# A nanobody against a pentapeptide repeat-containing protein

The nanobody covers a surface made mostly of loops, with a short stretch of helix at one side, on a pentapeptide repeat-containing protein from Chromatiales. The target sequence may represent one domain of that protein.

Target: MPNEDQLIQFLYHGDFENFNKALEQMASRSIRGANLCGLDLRQLDAAGLDMRDCHLRRSDLRGLDLSTALLDGASIGGAKISGTLFPKNLGAEEINLSLVHGTRLRTIED

Starting nanobody: DVQLQASGGGSVQAGGSLRLSCVASQNISSFRLLGWYRQVPGSQRERVALIVRDITKYAGSVEGRFTISRDNAKNSIYLQMNNLKPEDSAVYYCRAEGDEGYWGQGTQVTVSS

Co-folded model of the target and the binder:
Amino acid sequence: MPNEDQLIQFLYHGDFENFNKALEQMASRSIRGANLCGLDLRQLDAAGLDMRDCHLRRSDLRGLDLSTALLDGASIGGAKISGTLFPKNLGAEEINLSLVHGTRLRTIED
Amino acid sequence: DVQLQASGGGSVQAGGSLRLSCVASQNISSFRLLGWYRQVPGSQRERVALIVRDITKYAGSVEGRFTISRDNAKNSIYLQMNNLKPEDSAVYYCRAEGDEGYWGQGTQVTVSS
Repeated sequence: MPNEDQLIQFLYHGDFENFNKALEQMASRSIRGANLCGLDLRQLDAAGLDMRDCHLRRSDLRGLDLSTALLDGASIGGAKISGTLFPKNLGAEEINLSLVHGTRLRTIED
Repeated sequence: DVQLQASGGGSVQAGGSLRLSCVASQNISSFRLLGWYRQVPGSQRERVALIVRDITKYAGSVEGRFTISRDNAKNSIYLQMNNLKPEDSAVYYCRAEGDEGYWGQGTQVTVSS
């Protein structure tokens, strides 16, 4: 999985241009389980991105369109979320619980 | 496994229209993500349009001109391309992603000025 590790390294270095290019070449649009704590992710293109189980504590998510991202199991304790658009299958109470207490997000399934 | 067959490409004058089709070998309602990508020789493949949970997303360069759609009964994904420009010339690939991602064979679109 060397390409997945390289993909995450682009995020650590704030290199969103190369992250976006590399992501389009991957077998799936996934960073599942990545440790992204404290990162400024405002330039992330999250369309269709699998972010399940990601660690997003104290990250900057302001203005992100996460409406088509998968977020099951992710944690956002202390993240900045002003203007963040979350998936419709994620309730406000669940988001607040994760934001305040660092619990893992659980979606509402239809 | 899953086969995706893309068709509908061709040559067209600038300002013209084409409709691409992609037929899947299994039920497309089972895929989380359906999309169209394109690639010019020597460049990386770029995303053109996606459908995720009935939400559509477009690259800025094609928004307002291209429309992605699907017909679950025909296991087909479509890309309606209007007001085509020479810079839209590329090989177009369809994509379906569930647990794993699958690519169609490309179909060439050539837009002449």

Every structure here, and every gain, loss or tie between designs, is a computational estimate rather than a measurement. Residues are numbered sequentially along each chain, without an antibody numbering scheme.

In the starting model, CDR1 lies against target G48 and L70, CDR2 covers target A47 and the stretch from D65 to A69, and CDR3 meets target A27 to R29. The nanobody's framework reaches target E24 and D45. Each mutant is made from the incumbent, the best design so far, and compared with it.

## R95K

The R95K mutant scores far above the starting design. In CDR3, arginine donates a hydrogen bond to the backbone of target A27. Lysine keeps that bond, adds one to the backbone of M26 and rests against A27. Its compact ammonium group may fit among these carbonyls better than a broad guanidinium does. In the framework, Y37 loses its hydrogen bond to target E24, while R47 settles against that glutamate. K95 is carried forward.

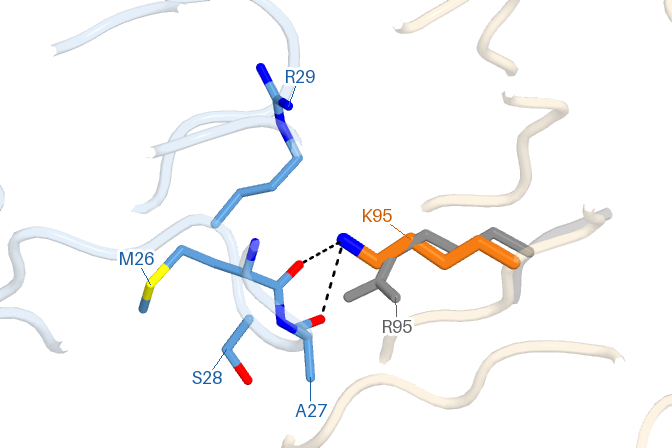
R95K beside target M26, A27, S28 and R29, with the old side chain gray, the new one orange and target residues blue. Dashes in these pictures mark polar contacts in a single prediction; the text goes by what most predictions agree on, which may be fewer bonds.

## R32W+L33Y+L50M

Together, these swaps score above the incumbent. In CDR1, W32 gives up arginine's hydrogen bond to the target G48 backbone but spreads over G48, L49, D50 and L70. Y33 keeps leucine's contact with target G48 and extends to R29. In CDR2, M50 reaches beyond target A47 to G48 and T68.

Glycine has no side chain, so large groups can lie close to the target backbone at G48. Fuller coverage there plausibly explains the gain, though no single swap can be credited. Nanobody Y37 also regains its bond to target E24, and D54 forms a salt bridge with target K88. All three swaps join the incumbent.

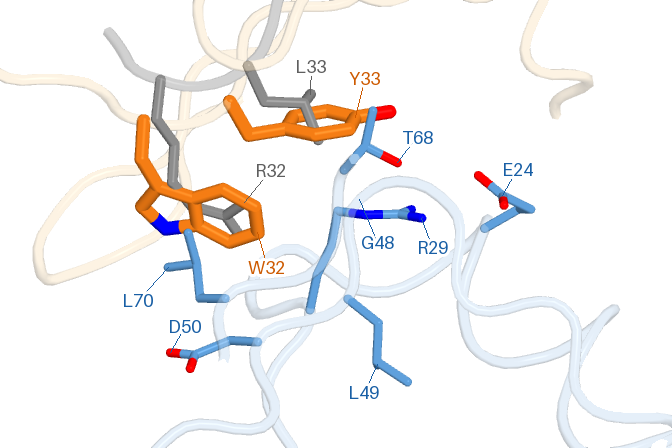
R32W and L33Y with target E24, R29, G48, L49, D50, T68 and L70.

## Y33L+M50Q+R53K

This mutant scores far below the incumbent, and the model cannot place it reliably on the target. The swaps remove the ring that meets target R29 and G48 and make the side chain over A47, G48 and T68 more polar. CDR2's R53 only grazes target N89 in the incumbent. Disturbing the cover around G48 is a plausible cause, but the three effects cannot be separated.

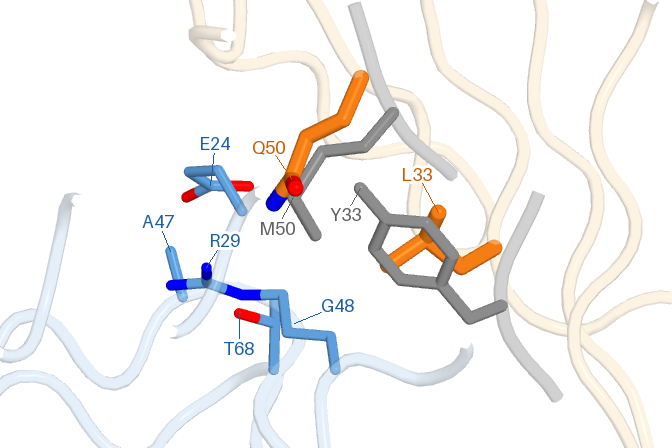
M50Q and Y33L near target E24, R29, A47, G48 and T68.

## I55F

Phenylalanine at CDR2 position 55 scores far below isoleucine. Isoleucine sits against target S67 and T68, whereas the ring keeps T68, leaves S67 and touches K88. Both side chains are hydrophobic, so shape probably matters more here than added nonpolar surface.

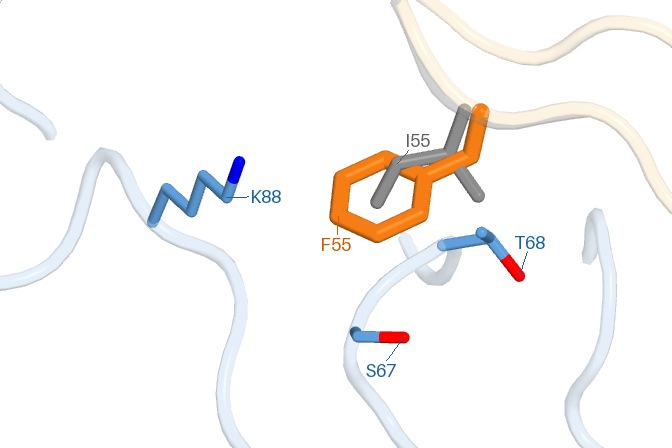
I55F beside target S67, T68 and K88.

## W32Y+K95R+E97I

The combination scores far below the incumbent. Y32 retains only target L70 from tryptophan's broad footprint. R95 bonds to the target M26 and A27 backbone and gains a salt bridge with E24, but also presses against the like-charged R29. In CDR3, I97 still touches target S28 and R29 but cannot make glutamate's hydrogen bond to the R29 backbone. The earlier comparison of arginine with lysine makes K95R a suspect, although any of the three swaps may contribute.

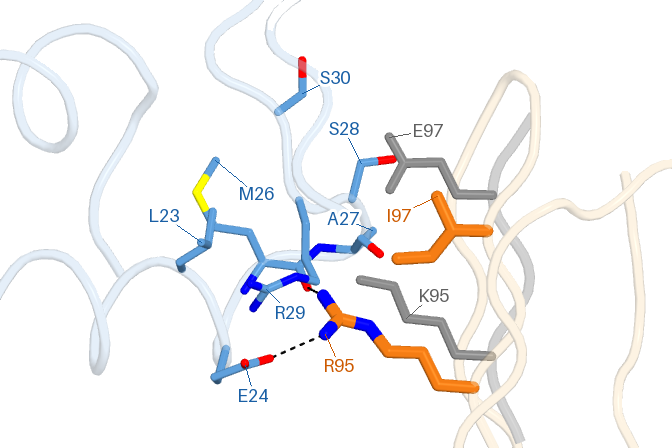
K95R and E97I with target L23, E24, M26, A27, S28, R29 and S30.

## I55P

With I55P, the design scores far below the incumbent. Proline, like phenylalanine, touches target T68 but misses S67. It also restricts the backbone and may reshape CDR2, which would fit M50 losing target T68 and D54 losing its salt bridge to target K88.

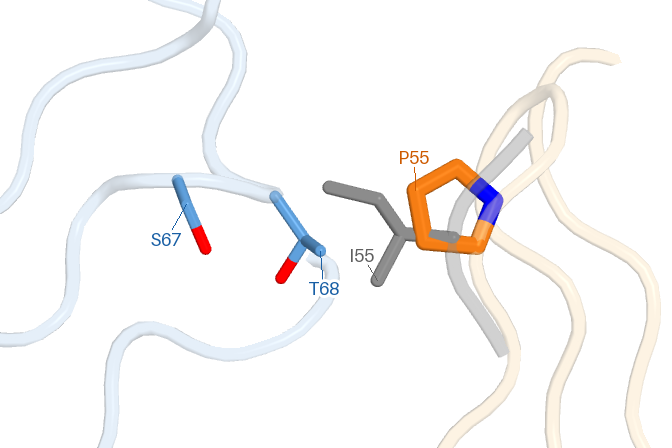
I55P beside target S67 and T68.

## M50R+D54L+E97K

These three swaps score far below the incumbent and yield no dependable model of the complex. M50R puts a charge where methionine covers target A47, G48 and T68. D54L removes the partner of target K88, and E97K brings a positive group toward target R29. Each shifts the nanobody's charge in the positive direction, so repulsion may contribute, but none is isolated.

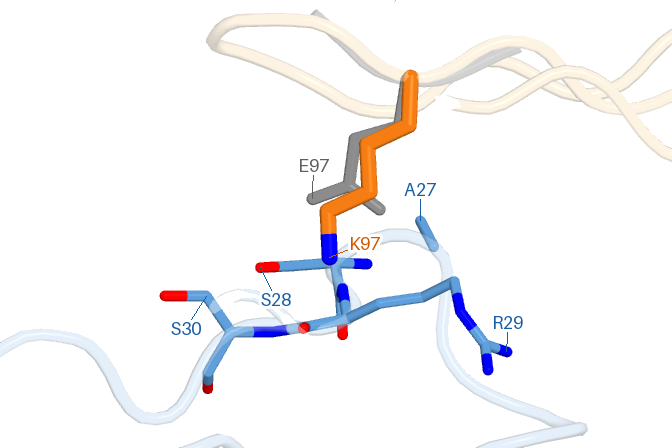
E97K, laid onto the earlier design's pose, with target A27, S28, R29 and S30.

## E97Q

Although chemically conservative, E97Q scores far below the incumbent. Glutamine keeps glutamate's contacts with target S28 and R29, including the backbone hydrogen bond. Elsewhere, W32 loses target L49, Y37 its bond to target R29, and M50 its contact with target T68, while G101 and W103 gain contacts with target S28 and M26. The nanobody may sit slightly differently, but the contacts at 97 do not explain the drop.

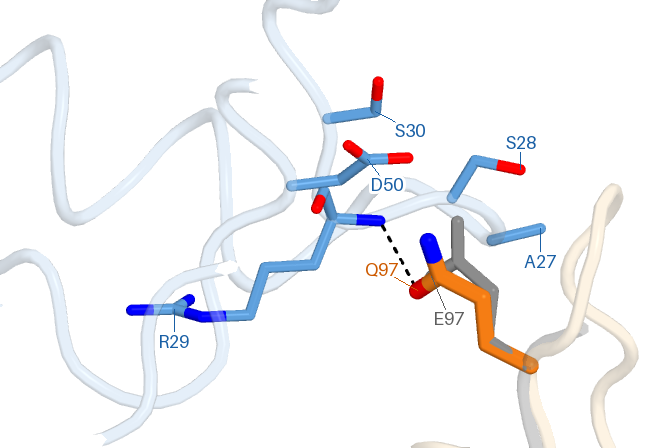
E97Q among target A27, S28, R29, S30 and D50.

## V52T+I55K+E97Q

This triple mutant also scores far below the incumbent. In CDR2, T52 touches target T68 as valine does, and K55 keeps T68 while replacing isoleucine's nonpolar contact at S67 with a hydrogen bond. Q97 still bonds to the target R29 backbone, and nanobody D99 gains a salt bridge with target R52. However, M50 and K57 both lose target T68. Since E97Q is costly alone, the result says little about the other two swaps.

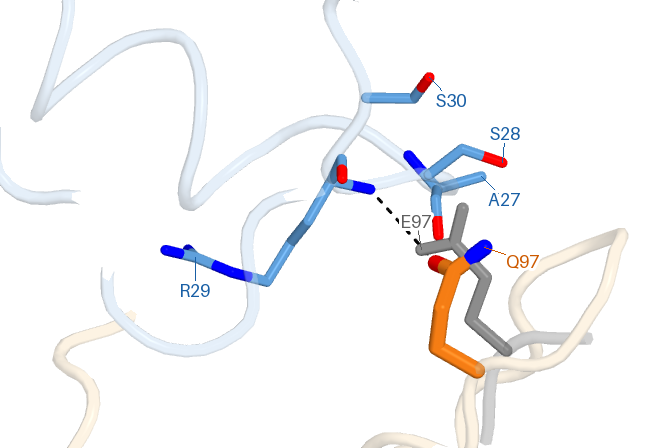
E97Q beside target A27, S28, R29 and S30.

## E97R

Arginine at 97 scores far below glutamate, and its binding arrangement is left uncertain. The incumbent's residue lies against target R29, with the nanobody's K95 also near that arginine. Another positive charge probably makes this patch repulsive, a reading consistent with the mutant containing E97K.

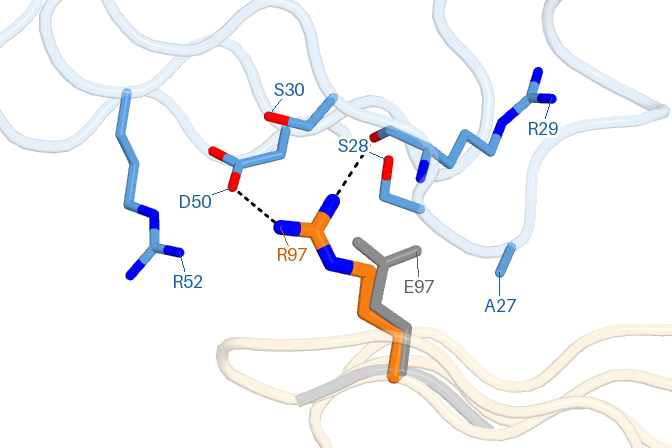
E97R with target A27, S28, R29, S30, D50 and R52.

## Y33S

Y33S scores below the incumbent. Tyrosine spans target R29 and G48, while the short serine makes no lasting contact with the target. Nanobody Y37 also loses its hydrogen bonds to target E24 and R29. The ring therefore appears both to cover surface and to steady neighboring interactions.

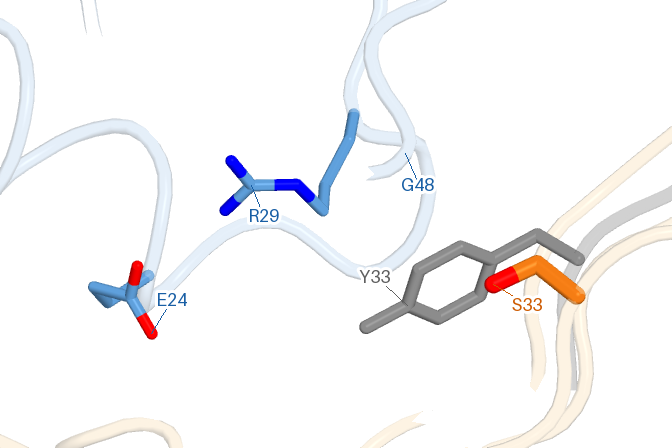
Y33S near target E24, R29 and G48.

## G101W

Placing tryptophan at CDR3 position 101 gives a mutant that scores far below the incumbent. Glycine only brushes target A27, whereas the indole lies against A27 and S28. Meanwhile, W32 loses target L49, and Y37 loses its close fit against target E24 and its bond to R29. The added bulk may push the nanobody off established contacts.

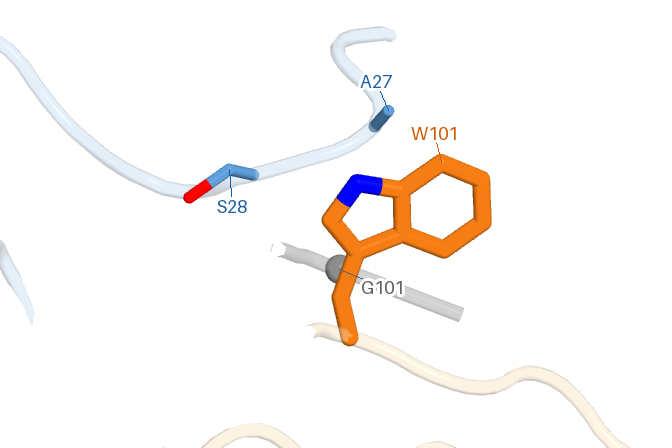
G101W beside target A27 and S28.

## G101H

The G101H mutant scores below the incumbent, a milder drop than with tryptophan. Histidine settles against target A27, but K95 no longer rests on that residue. Both substitutions at 101 thus gain a contact while costing others, suggesting that CDR3 needs the space or backbone freedom that glycine provides.

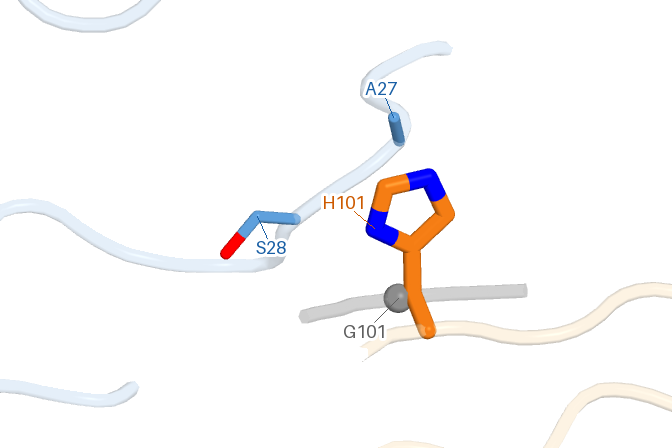
G101H beside target A27 and S28.

## K95Y+E97W+G101L

This set of CDR3 swaps scores far below the incumbent, with no trustworthy placement on the target. It removes the lysine that bonds to the target M26 and A27 backbone, replaces the glutamate at target R29 with a large ring and fills the space at 101. Crowding along this target loop is likely, although the individual effects are unknown.

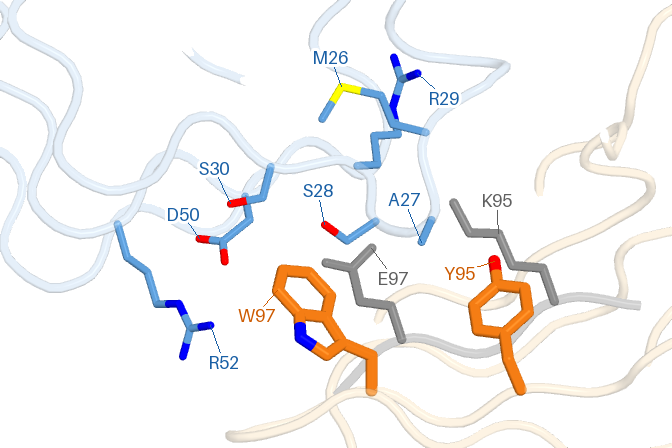
E97W and K95Y with target M26, A27, S28, R29, S30, D50 and R52.

## K57H

Histidine at CDR2 position 57 scores far below lysine. It keeps the contact with target T68 but loses the salt bridge to D65, as expected of a shorter, mostly neutral side chain. M50 also loses target T68, and D54 its pairing with target K88, so the lysine's bridge may help anchor the whole loop.

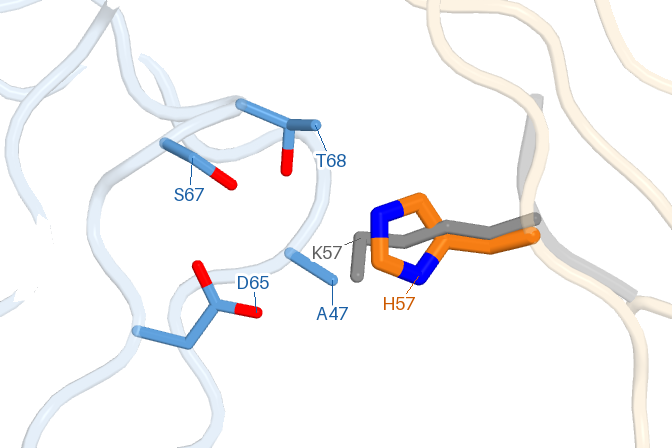
K57H near target A47, D65, S67 and T68.

## K95W

On its own, K95W scores far below the incumbent, and the model finds no convincing way to dock it. A rigid indole is a poor substitute for a flexible chain whose tip bonds to the target M26 and A27 backbone. Together with arginine's result, this suggests that the site favors a slender hydrogen-bond donor.

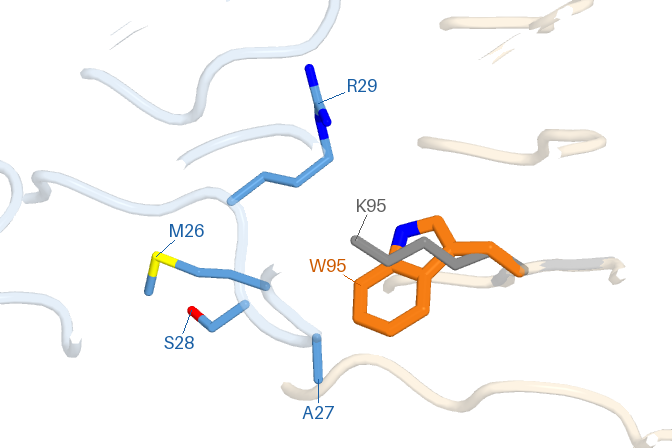
K95W, laid onto the earlier design's pose, with target M26, A27, S28 and R29.

## E97V

The E97V mutant scores above the incumbent and replaces it. Valine gives up the contact with target S28 and the hydrogen bond to the R29 backbone, yet still rests against R29. Neither that bond nor a negative charge is therefore essential. A small nonpolar group may sit comfortably against arginine's hydrocarbon stem and cost less to remove from water, though the contacts do not settle why valine gains where glutamine loses.

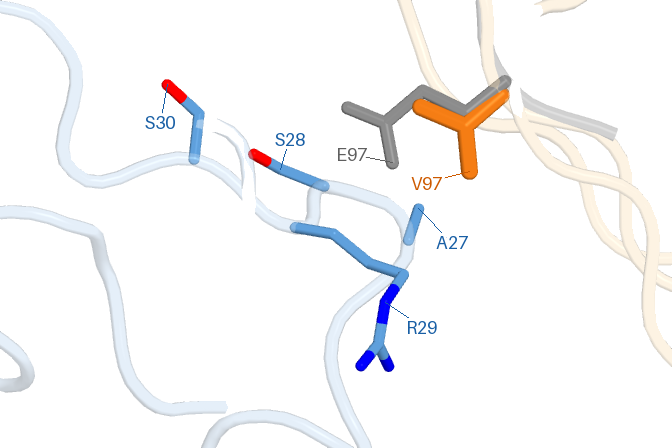
E97V beside target A27, S28, R29 and S30.

## The design with R32W+L33Y+L50M+R95K+E97V

The best design overall carries these five swaps. It scores far above the start, and its interface is predicted with confidence.

Final nanobody: DVQLQASGGGSVQAGGSLRLSCVASQNISSFWYLGWYRQVPGSQRERVAMIVRDITKYAGSVEGRFTISRDNAKNSIYLQMNNLKPEDSAVYYCKAVGDEGYWGQGTQVTVSS

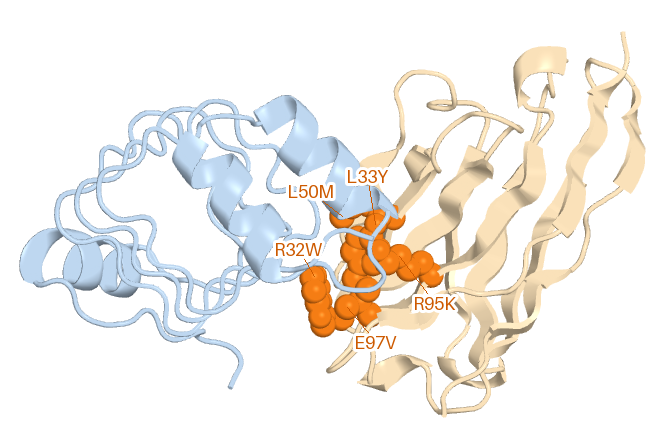
The final complex, with the target pale blue, the nanobody pale orange and side chains that differ from the start as orange spheres.

## What the target wants from a binder

Around target G48, the predictions favor broad coverage by W32, Y33 and M50. These arrive as a group, and only the tyrosine is tested separately. Along target M26 to R29, they favor lysine at nanobody position 95 to bond with the backbone, a compact valine at 97 and glycine at 101. At target S67 and T68, isoleucine is the preferred shape among those tried at 55, while lysine at 57 supplies the salt bridge to target D65. Framework Y37 and R47 engage target E24 in the final model, but neither is varied.

The predictions disfavor arginine or tryptophan at 95, arginine or glutamine at 97, bulk at 101, a short serine at 33, phenylalanine or proline at 55, and histidine at 57. On this surface, a new contact is worth judging by what it displaces elsewhere.